# Side-chain replacements in a minibinder against FliW

The target was the flagellar assembly protein FliW from Anaerovorax.

Target sequence: MKVNTKYFGELEINTEEVLSFTEGLFGFESEKQFILIRFDDDTILCLQSLKESELAFIVMNPFHLFPNYTPMLSNSELQDLDATTSTDLFYYVIAVIHEPFQNTTINLKCPIAVNPEKKKAKQVILENSNYAMRETIVSVEEKEGLSCSY

Starting binder sequence: PLSPEERMFLRILVKIQMLLARAKGGRKSPEERREEAREIIAEYGDPEMQRESDEMWDEFFRR

This is the structural model for those sequences.
């Protein structure tokens, strides 16, 4: 099938690549079908709506910057994804690009969990965690240098 | 020397700027986005990271 995309023009995709978001994404609950477009490798991806060509999210594999990241889903969330355990899933986090770029954040508290075999996905809230919704990706030393109000 | 975290951040910066450079009708040209990435990398003072970034951009523009 052909899909118009925000960053890659018209793409020909296999319908088996389509991810089903039964409840959509937060703030976009009517958008039920997306594809993940790899740009170069698996560090940065584009989550592209099938229905709305201008609706796409820059998403990251969180484990590259946060190797100890441990998302734990409830039994209900696992059941929605046809998954047995949280470690059976792939995880991506939405990046919000800011100016200056050093203020760019990722949402570690609300990852997108994907069952790659079933092509099911769900954005979840990690209620029992201290993960931030707006975690900056810049180094700690750079953040301290920018924050001189103390 | 760059920490592993700083190096990953700068690689992420380059990849995001390259993705944004693909946007049709974007406000910044690919060349402007490359220069922004170069300026941020320069703040870290690592010539190896600068060369790596330039190689990634050269491949992005290759015909």
């Amino acid at each position: 099938m052909k899909v118009n995309t925000k960053y890659f023009g018209e793409l020909e995709i296999n319908t088996e690549e389509v991810l089903s978001f039964t409840e959509g994404l937060f703030g976009f609950e009517s958008e039920k079908q997306f594809i993940l477009i790899r740009f170069d490798d698996d560090t940065i991806l584009c989550l592209q709506s099938l229905k709305e060509s201008e609706l796409a999210f820059i998403v990251m594999n969180p484990f590259h910057l946060f190797p100890n990241y441990t998302p734990m889903l409830s039994n209900s969330e696992l059941q929605d994804l046809d998954a047995t355990t949280s470690t059976d899933l792939f995880y991506y986090v939405i990046a919000v690009i800011h100016e200056p770029f050093q203020n760019t954040t990722i949402n570690l508290k609300c990852p997108i969990a994907v069952n790659p075999e079933k092509k099911k996905a769900k954005q979840v809230i990690l209620e029992n965690s201290n993960y931030a919704m707006r975690e900056t990706i810049v180094s700690v030393e750079e953040k301290e240098g920018l924050s001189c109000s103390y | 020397p760059l920490s592993p975290e700083e190096r990953m951040f700068l690689r992420i910066l380059v990849k995001i700027q390259m993705l944004l450079a693909r946007a049709k009708g974007g406000r910044k040209s690919p060349e402007e986005r490359r220069e922004e990435a170069r300026e941020i990398i320069a703040e870290y003072g690592d010539p190896e990271m600068q060369r790596e970034s330039d190689e990634m951009w050269d491949e992005f523009f290759r015909r």

All structures and outcomes here came from computation, and none was measured in an experiment.

## Helix 1 and its neighbours

The first mutant changed binder Met8 to Leu, Ile16 to Leu, Leu19 to Tyr and Leu20 to Phe, which sharply lowered predicted affinity. The original helix 1 residues had covered greasy parts of the target: Met8 sat on Leu65, Ile16 on Ile44, Ile97 and Phe101, and both leucines on Ile58. The aromatic rings may have been too bulky, but the mutant could not be placed reliably. The starting sequence remained the working design.

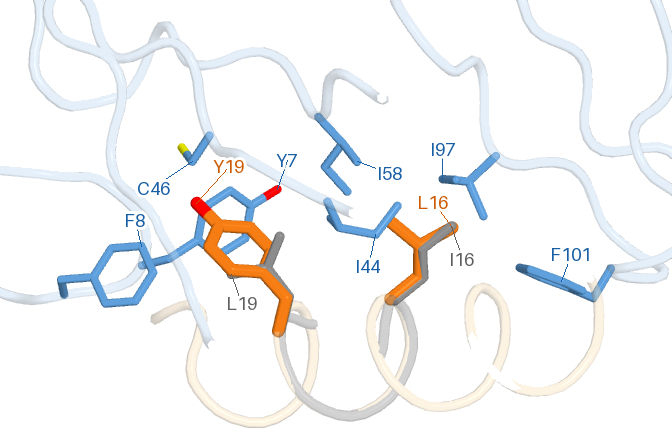
Leu19 to Tyr and Ile16 to Leu are overlaid on the earlier pose, with old side chains gray, new ones orange and target residues, including Tyr7, Ile44 and Ile58, blue. Each close-up shows one of several predicted models, with close polar atoms joined by dashes; the text follows the consensus of the predictions, so the two can differ.

The outcome of Lys15 to Tyr with Leu20 to Phe was a large loss of predicted binding. Binder Lys15 had formed salt bridges with target Asp40 and Asp41, which a neutral tyrosine cannot do. No trustworthy pose emerged, and either replacement could have been responsible.

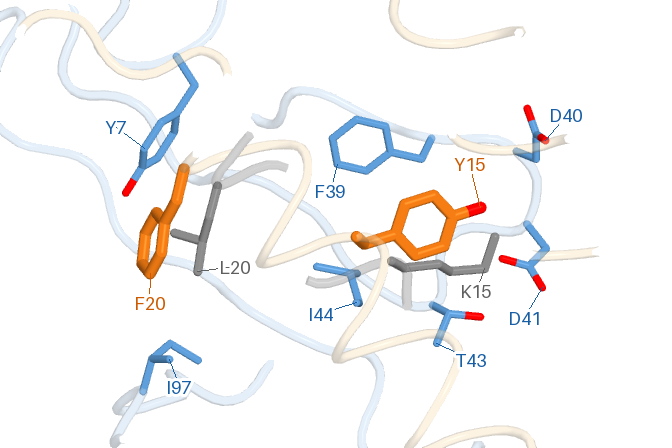
Lys15 to Tyr and Leu20 to Phe appear with target residues including Asp40, Asp41 and Ile97.

Applied to the working design, Lys28 to Gln with Ile40 to Leu disfavored binding in the model. In the binder's loop, Gln28 gave up the lysine's marginal contact with target Glu99. On helix 2, Leu40 kept target Phe101 but lost Gln102, so both positions shed some contact.

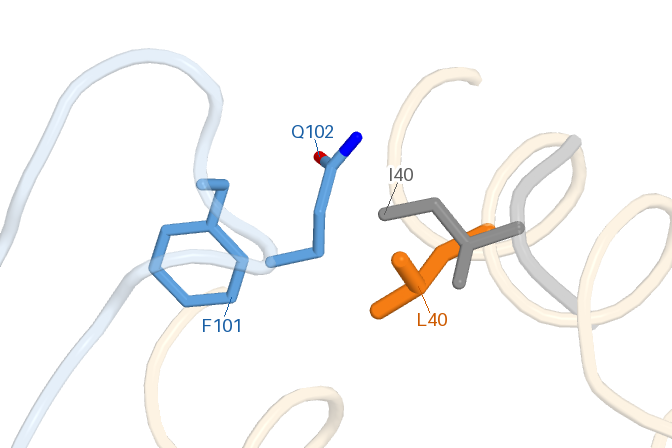
Ile40 to Leu is shown beside target Phe101 and Gln102.

With Glu5 to Gln and Ile12 to Leu, predicted binding was about equal to that of the working design. Glu5 had only grazed target Leu65, whereas Gln5 rested on target Glu141. Leu12 kept target Thr43 and Leu65 and traded Met60 for Ile44, suggesting that this patch accepted either aliphatic shape. Neither replacement was kept.

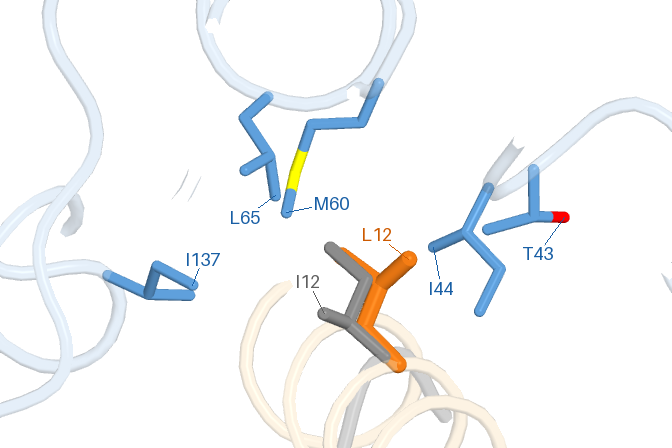
Ile12 to Leu is shown among target Thr43, Ile44, Met60, Leu65 and Ile137.

## The target's Tyr7 and Phe101 patches

Leu19 to Tyr with Ala23 to Val made the design bind far worse in the prediction. Binder Leu19 had nestled among target Tyr7, Phe8, Phe39 and Ile58, with Ala23 against the same tyrosine. Enlarging both may have crowded this aromatic patch, though there was no dependable pose to confirm it.

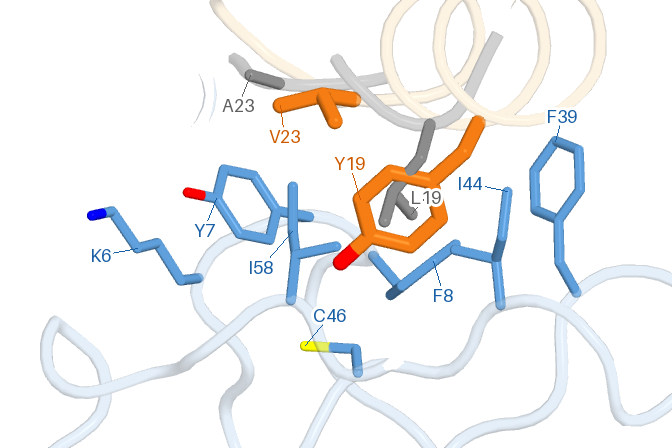
Leu19 to Tyr and Ala23 to Val appear with target residues including Tyr7, Phe8 and Phe39.

Changing Glu6 to Gln, Phe9 to Met, Arg22 to Ile and Ile40 to Trp greatly reduced computed affinity. Neutralizing Glu6 removed a like charge near target Glu141. However, the mutant also gave up the Phe9 ring, which had lain on target Phe101, Ile137 and Val138, and the Arg22 side chain, which had hydrogen-bonded to the backbone of target Tyr7. Its placement was too uncertain to single out a cause.

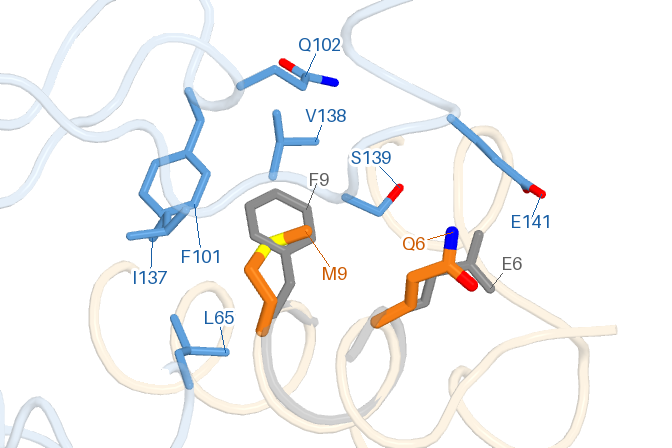
Phe9 to Met and Glu6 to Gln are overlaid on the earlier pose near target Phe101, Ile137, Val138 and Glu141.

The result of Leu19 to Ile with Arg22 to Tyr was a steep drop in predicted binding. Both original residues had touched target Tyr7, Phe8 and Phe39. A rigid tyrosine may have been a poor substitute for the long, flexible arginine, but no reliable structure was available to check this.

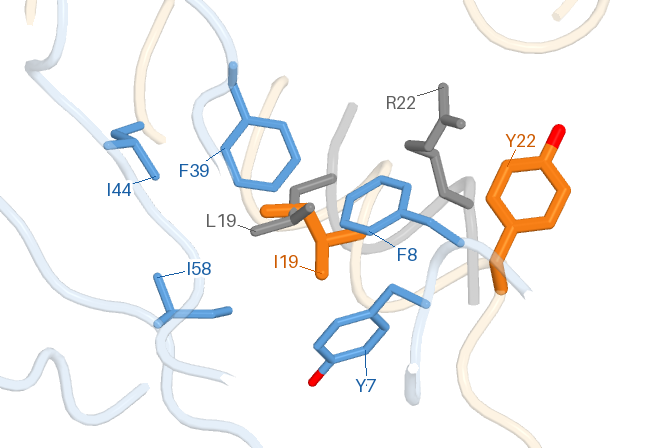
Leu19 to Ile and Arg22 to Tyr are drawn with target Tyr7, Phe8, Phe39, Ile44 and Ile58.

Introduced into the working design, Leu13 to Ile with Ala23 to Asp favored predicted binding. Ile13 kept target Phe101 and added Ile137. Asp23, just past helix 1, stayed on target Tyr7 and formed a salt bridge with target Lys6. These gains apparently outweighed the like charge of nearby target Glu54 and a lost contact between binder Ile16 and target Ile97. This mutant became the working design.

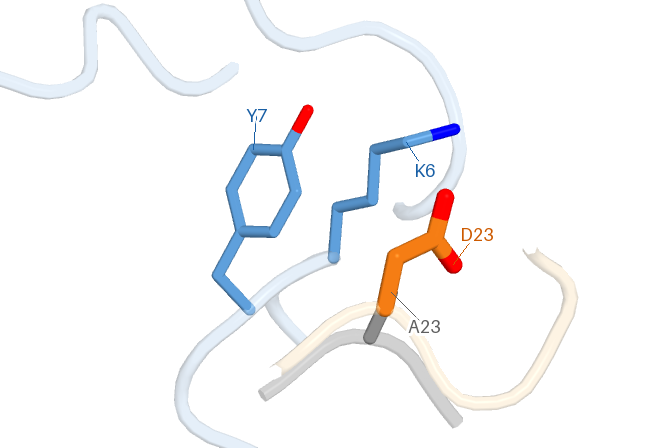
Ala23 to Asp is shown beside target Lys6 and Tyr7.

## The middle of helix 1 and the loop

For Glu5 to Asp with Leu20 to Tyr, modelled binding was far worse than for the working design. Position 5 lost only a faint contact. Tyr20 touched target Ile58 and Ile97 just as leucine had, but binder Arg22 lost its hydrogen bond to target Tyr7, and binder Ile40 left target Gln102. The larger ring may have disturbed how the binder sat.

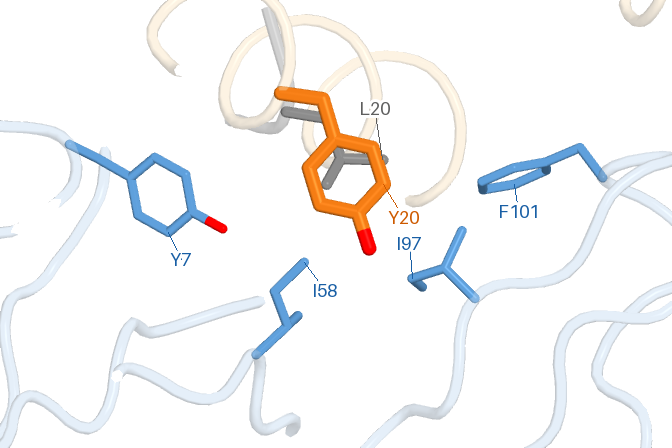
Leu20 to Tyr is shown among target Tyr7, Ile58, Ile97 and Phe101.

Together, Gln17 to Glu, Leu19 to Lys, Glu36 to Arg and Tyr44 to Glu made the expected binding much weaker. Arg36 might have relieved repulsion from target Glu99, but the other replacements put charges where the binder had met hydrophobic target residues: Phe101 at position 17, the Tyr7 patch at 19 and Val138 at 44. The cost of burying charge was a plausible cause, although the mutant had no credible pose.

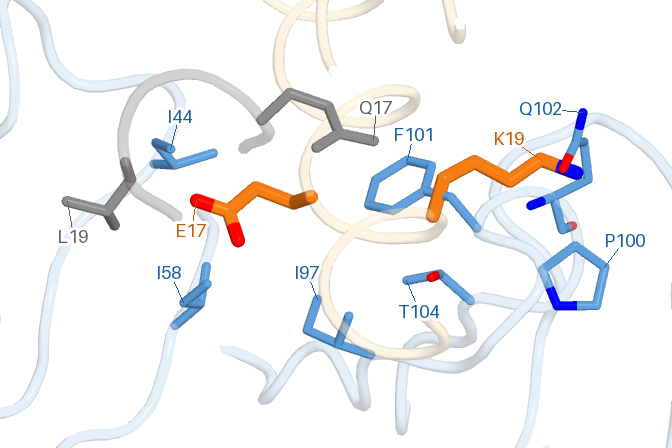
Leu19 to Lys and Gln17 to Glu are overlaid on the earlier pose near target Ile44, Ile58 and Phe101.

Changing Ile13 to Phe and Glu31 to Ala cut predicted affinity severely. Position 31 had no lasting target contact in either form. Ile13 had leaned on target Phe101 and Ile137, whereas Phe13 found no steady partner. The binder shifted, and its Lys15, Gln17 and Leu20 lost contacts too, suggesting that the ring did not fit.

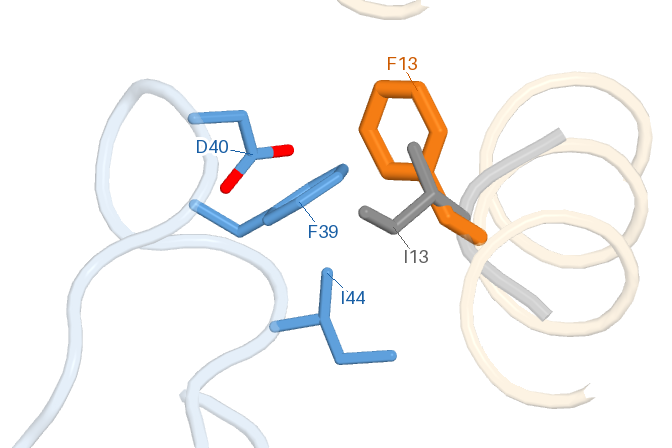
Ile13 to Phe is shown with the old binder laid onto the new pose, near target Phe39, Asp40 and Ile44.

The outcome of Ile13 to Leu with Leu20 to Val was a loss of computed binding. Leu13 retained target Phe101 and Ile137. Leu20 had rested on target Ile58 and Ile97, while Val20 only brushed Tyr7 and Ile58, so valine's shorter reach was the likelier explanation.

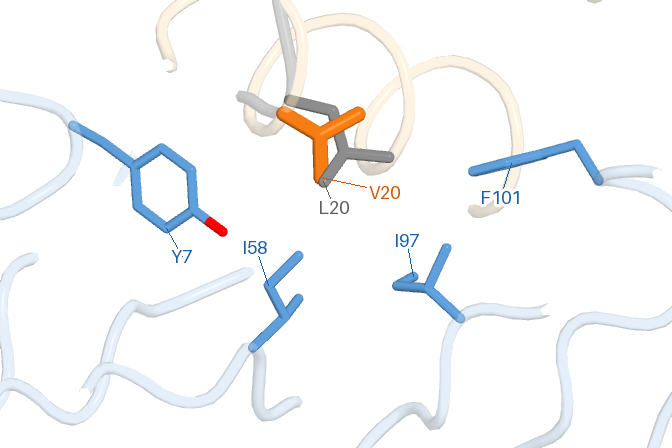
Leu20 to Val is shown among target Tyr7, Ile58, Ile97 and Phe101.

## The target's Ile137 stretch and binder helix 2

Applied to the working design, Phe9 to Leu with Lys28 to Phe strongly disfavored predicted binding. Leu9 held target Leu65 and Ile137 but lost Val138. Phe28 still touched target Glu99, without the salt bridge that lysine made in the working design. Binder Arg22 also came away from target Phe8 and Phe39, and new contacts from binder Lys15 and Phe60 evidently did not compensate.

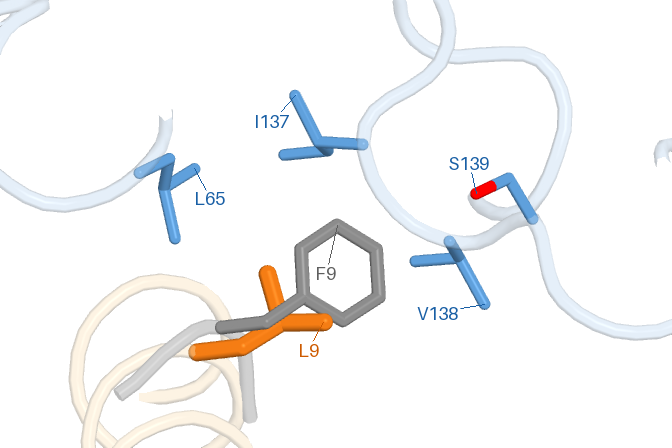
Phe9 to Leu is drawn with target Leu65, Ile137, Val138 and Ser139.

With Met8 to Leu, Phe9 to Glu, Leu19 to Ile and Glu39 to Arg, predicted binding was better than that of the working design. Leu8 kept target His64 and added Leu65. Glu9 still lay along target Ile137 and Val138, and it hydrogen-bonded to both the backbone and side chain of target Ser139, which a phenyl ring cannot do. Binder Tyr44 also gained a hydrogen bond to that backbone.

Ile19 kept target Tyr7, Phe39 and Ile58 while losing Phe8, and Arg39 made no stable contact. All four were carried forward, with none individually creditable. Since Ile19 was tolerated here, Arg22 to Tyr looked the more likely problem in their earlier pairing.

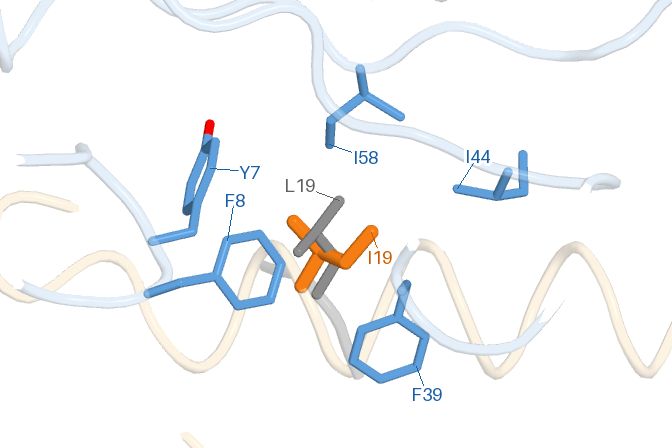
Leu19 to Ile is shown among target Tyr7, Phe8, Phe39, Ile44 and Ile58.

Glu9 to Ile with Glu43 to Phe made the design bind worse in the model. Ile9 touched only target Leu65, giving up the Ile137 stretch and the hydrogen bonds to Ser139. On helix 2, position 43 moved from target Val140 to Leu146. The result supported a role for the polar contacts of Glu9 without isolating it.

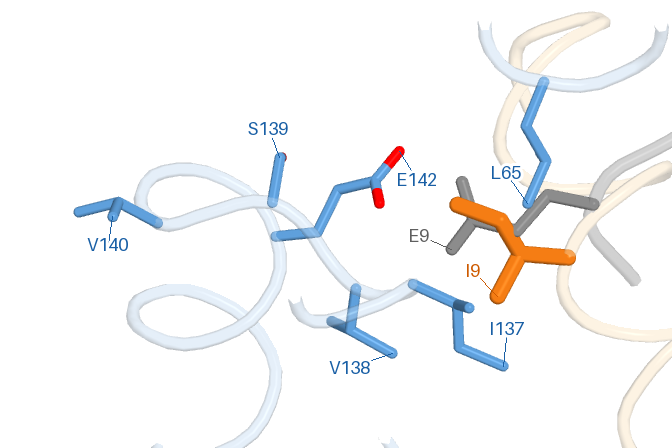
Glu9 to Ile appears with target residues including Leu65, Ile137 and Ser139.

Changing Gln17 to Leu and Arg33 to Tyr raised predicted affinity. Leu17 met target Phe101 as glutamine had, but with a fully nonpolar side chain. Tyr33 reached the same ring from helix 2, where arginine had made no steady contact. Binder Ile13 and Ile16 left that ring, while binder Ile12 and Ile13 gained target Ile137. Better hydrophobic cover of Phe101 probably helped, and both replacements were kept.

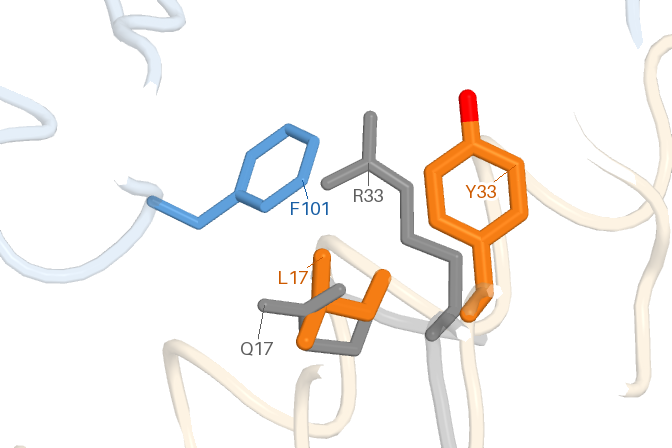
Gln17 to Leu and Arg33 to Tyr are shown with target Phe101.

## The whole interface

That last mutant was the best design overall, with far better predicted binding than the start. It carried Met8 to Leu, Phe9 to Glu, Leu13 to Ile, Gln17 to Leu, Leu19 to Ile, Ala23 to Asp, Arg33 to Tyr and Glu39 to Arg.

Final binder sequence: PLSPEERLELRIIVKILMILARDKGGRKSPEEYREEARRIIAEYGDPEMQRESDEMWDEFFRR

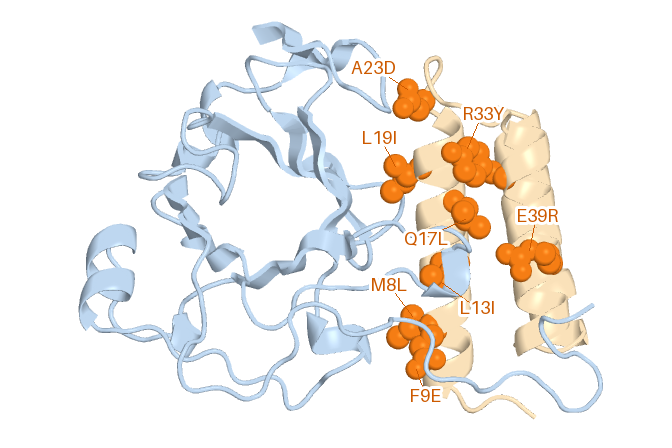
The final complex is shown with the target pale blue, the binder pale orange and side chains that differ from the start as orange spheres.

The predictions favored an aliphatic face on binder helix 1. Leu8 and Ile12 covered target Leu65, Ile13 met target Ile137 and Val138, and Ile16, Ile19 and Leu20 gathered on target Ile58. Binder Leu17, Tyr33 and Ile40 surrounded target Phe101, while the long Arg22 side chain lay across target Tyr7, Phe8 and Phe39.

Around that core, they favored matched polar partners: binder Lys15 for target Asp40 and Asp41, Asp23 for target Lys6, Arg27 and Lys28 for target Glu99, and Glu9 for target Ser139.

Because replacements always came in groups, the warnings are inferences. The predictions argued against aromatic rings at binder positions 13, 19 and 20, a charge at 19, a shorter side chain at 20, and trading Lys15, Arg22 or Lys28 for hydrophobic or aromatic residues.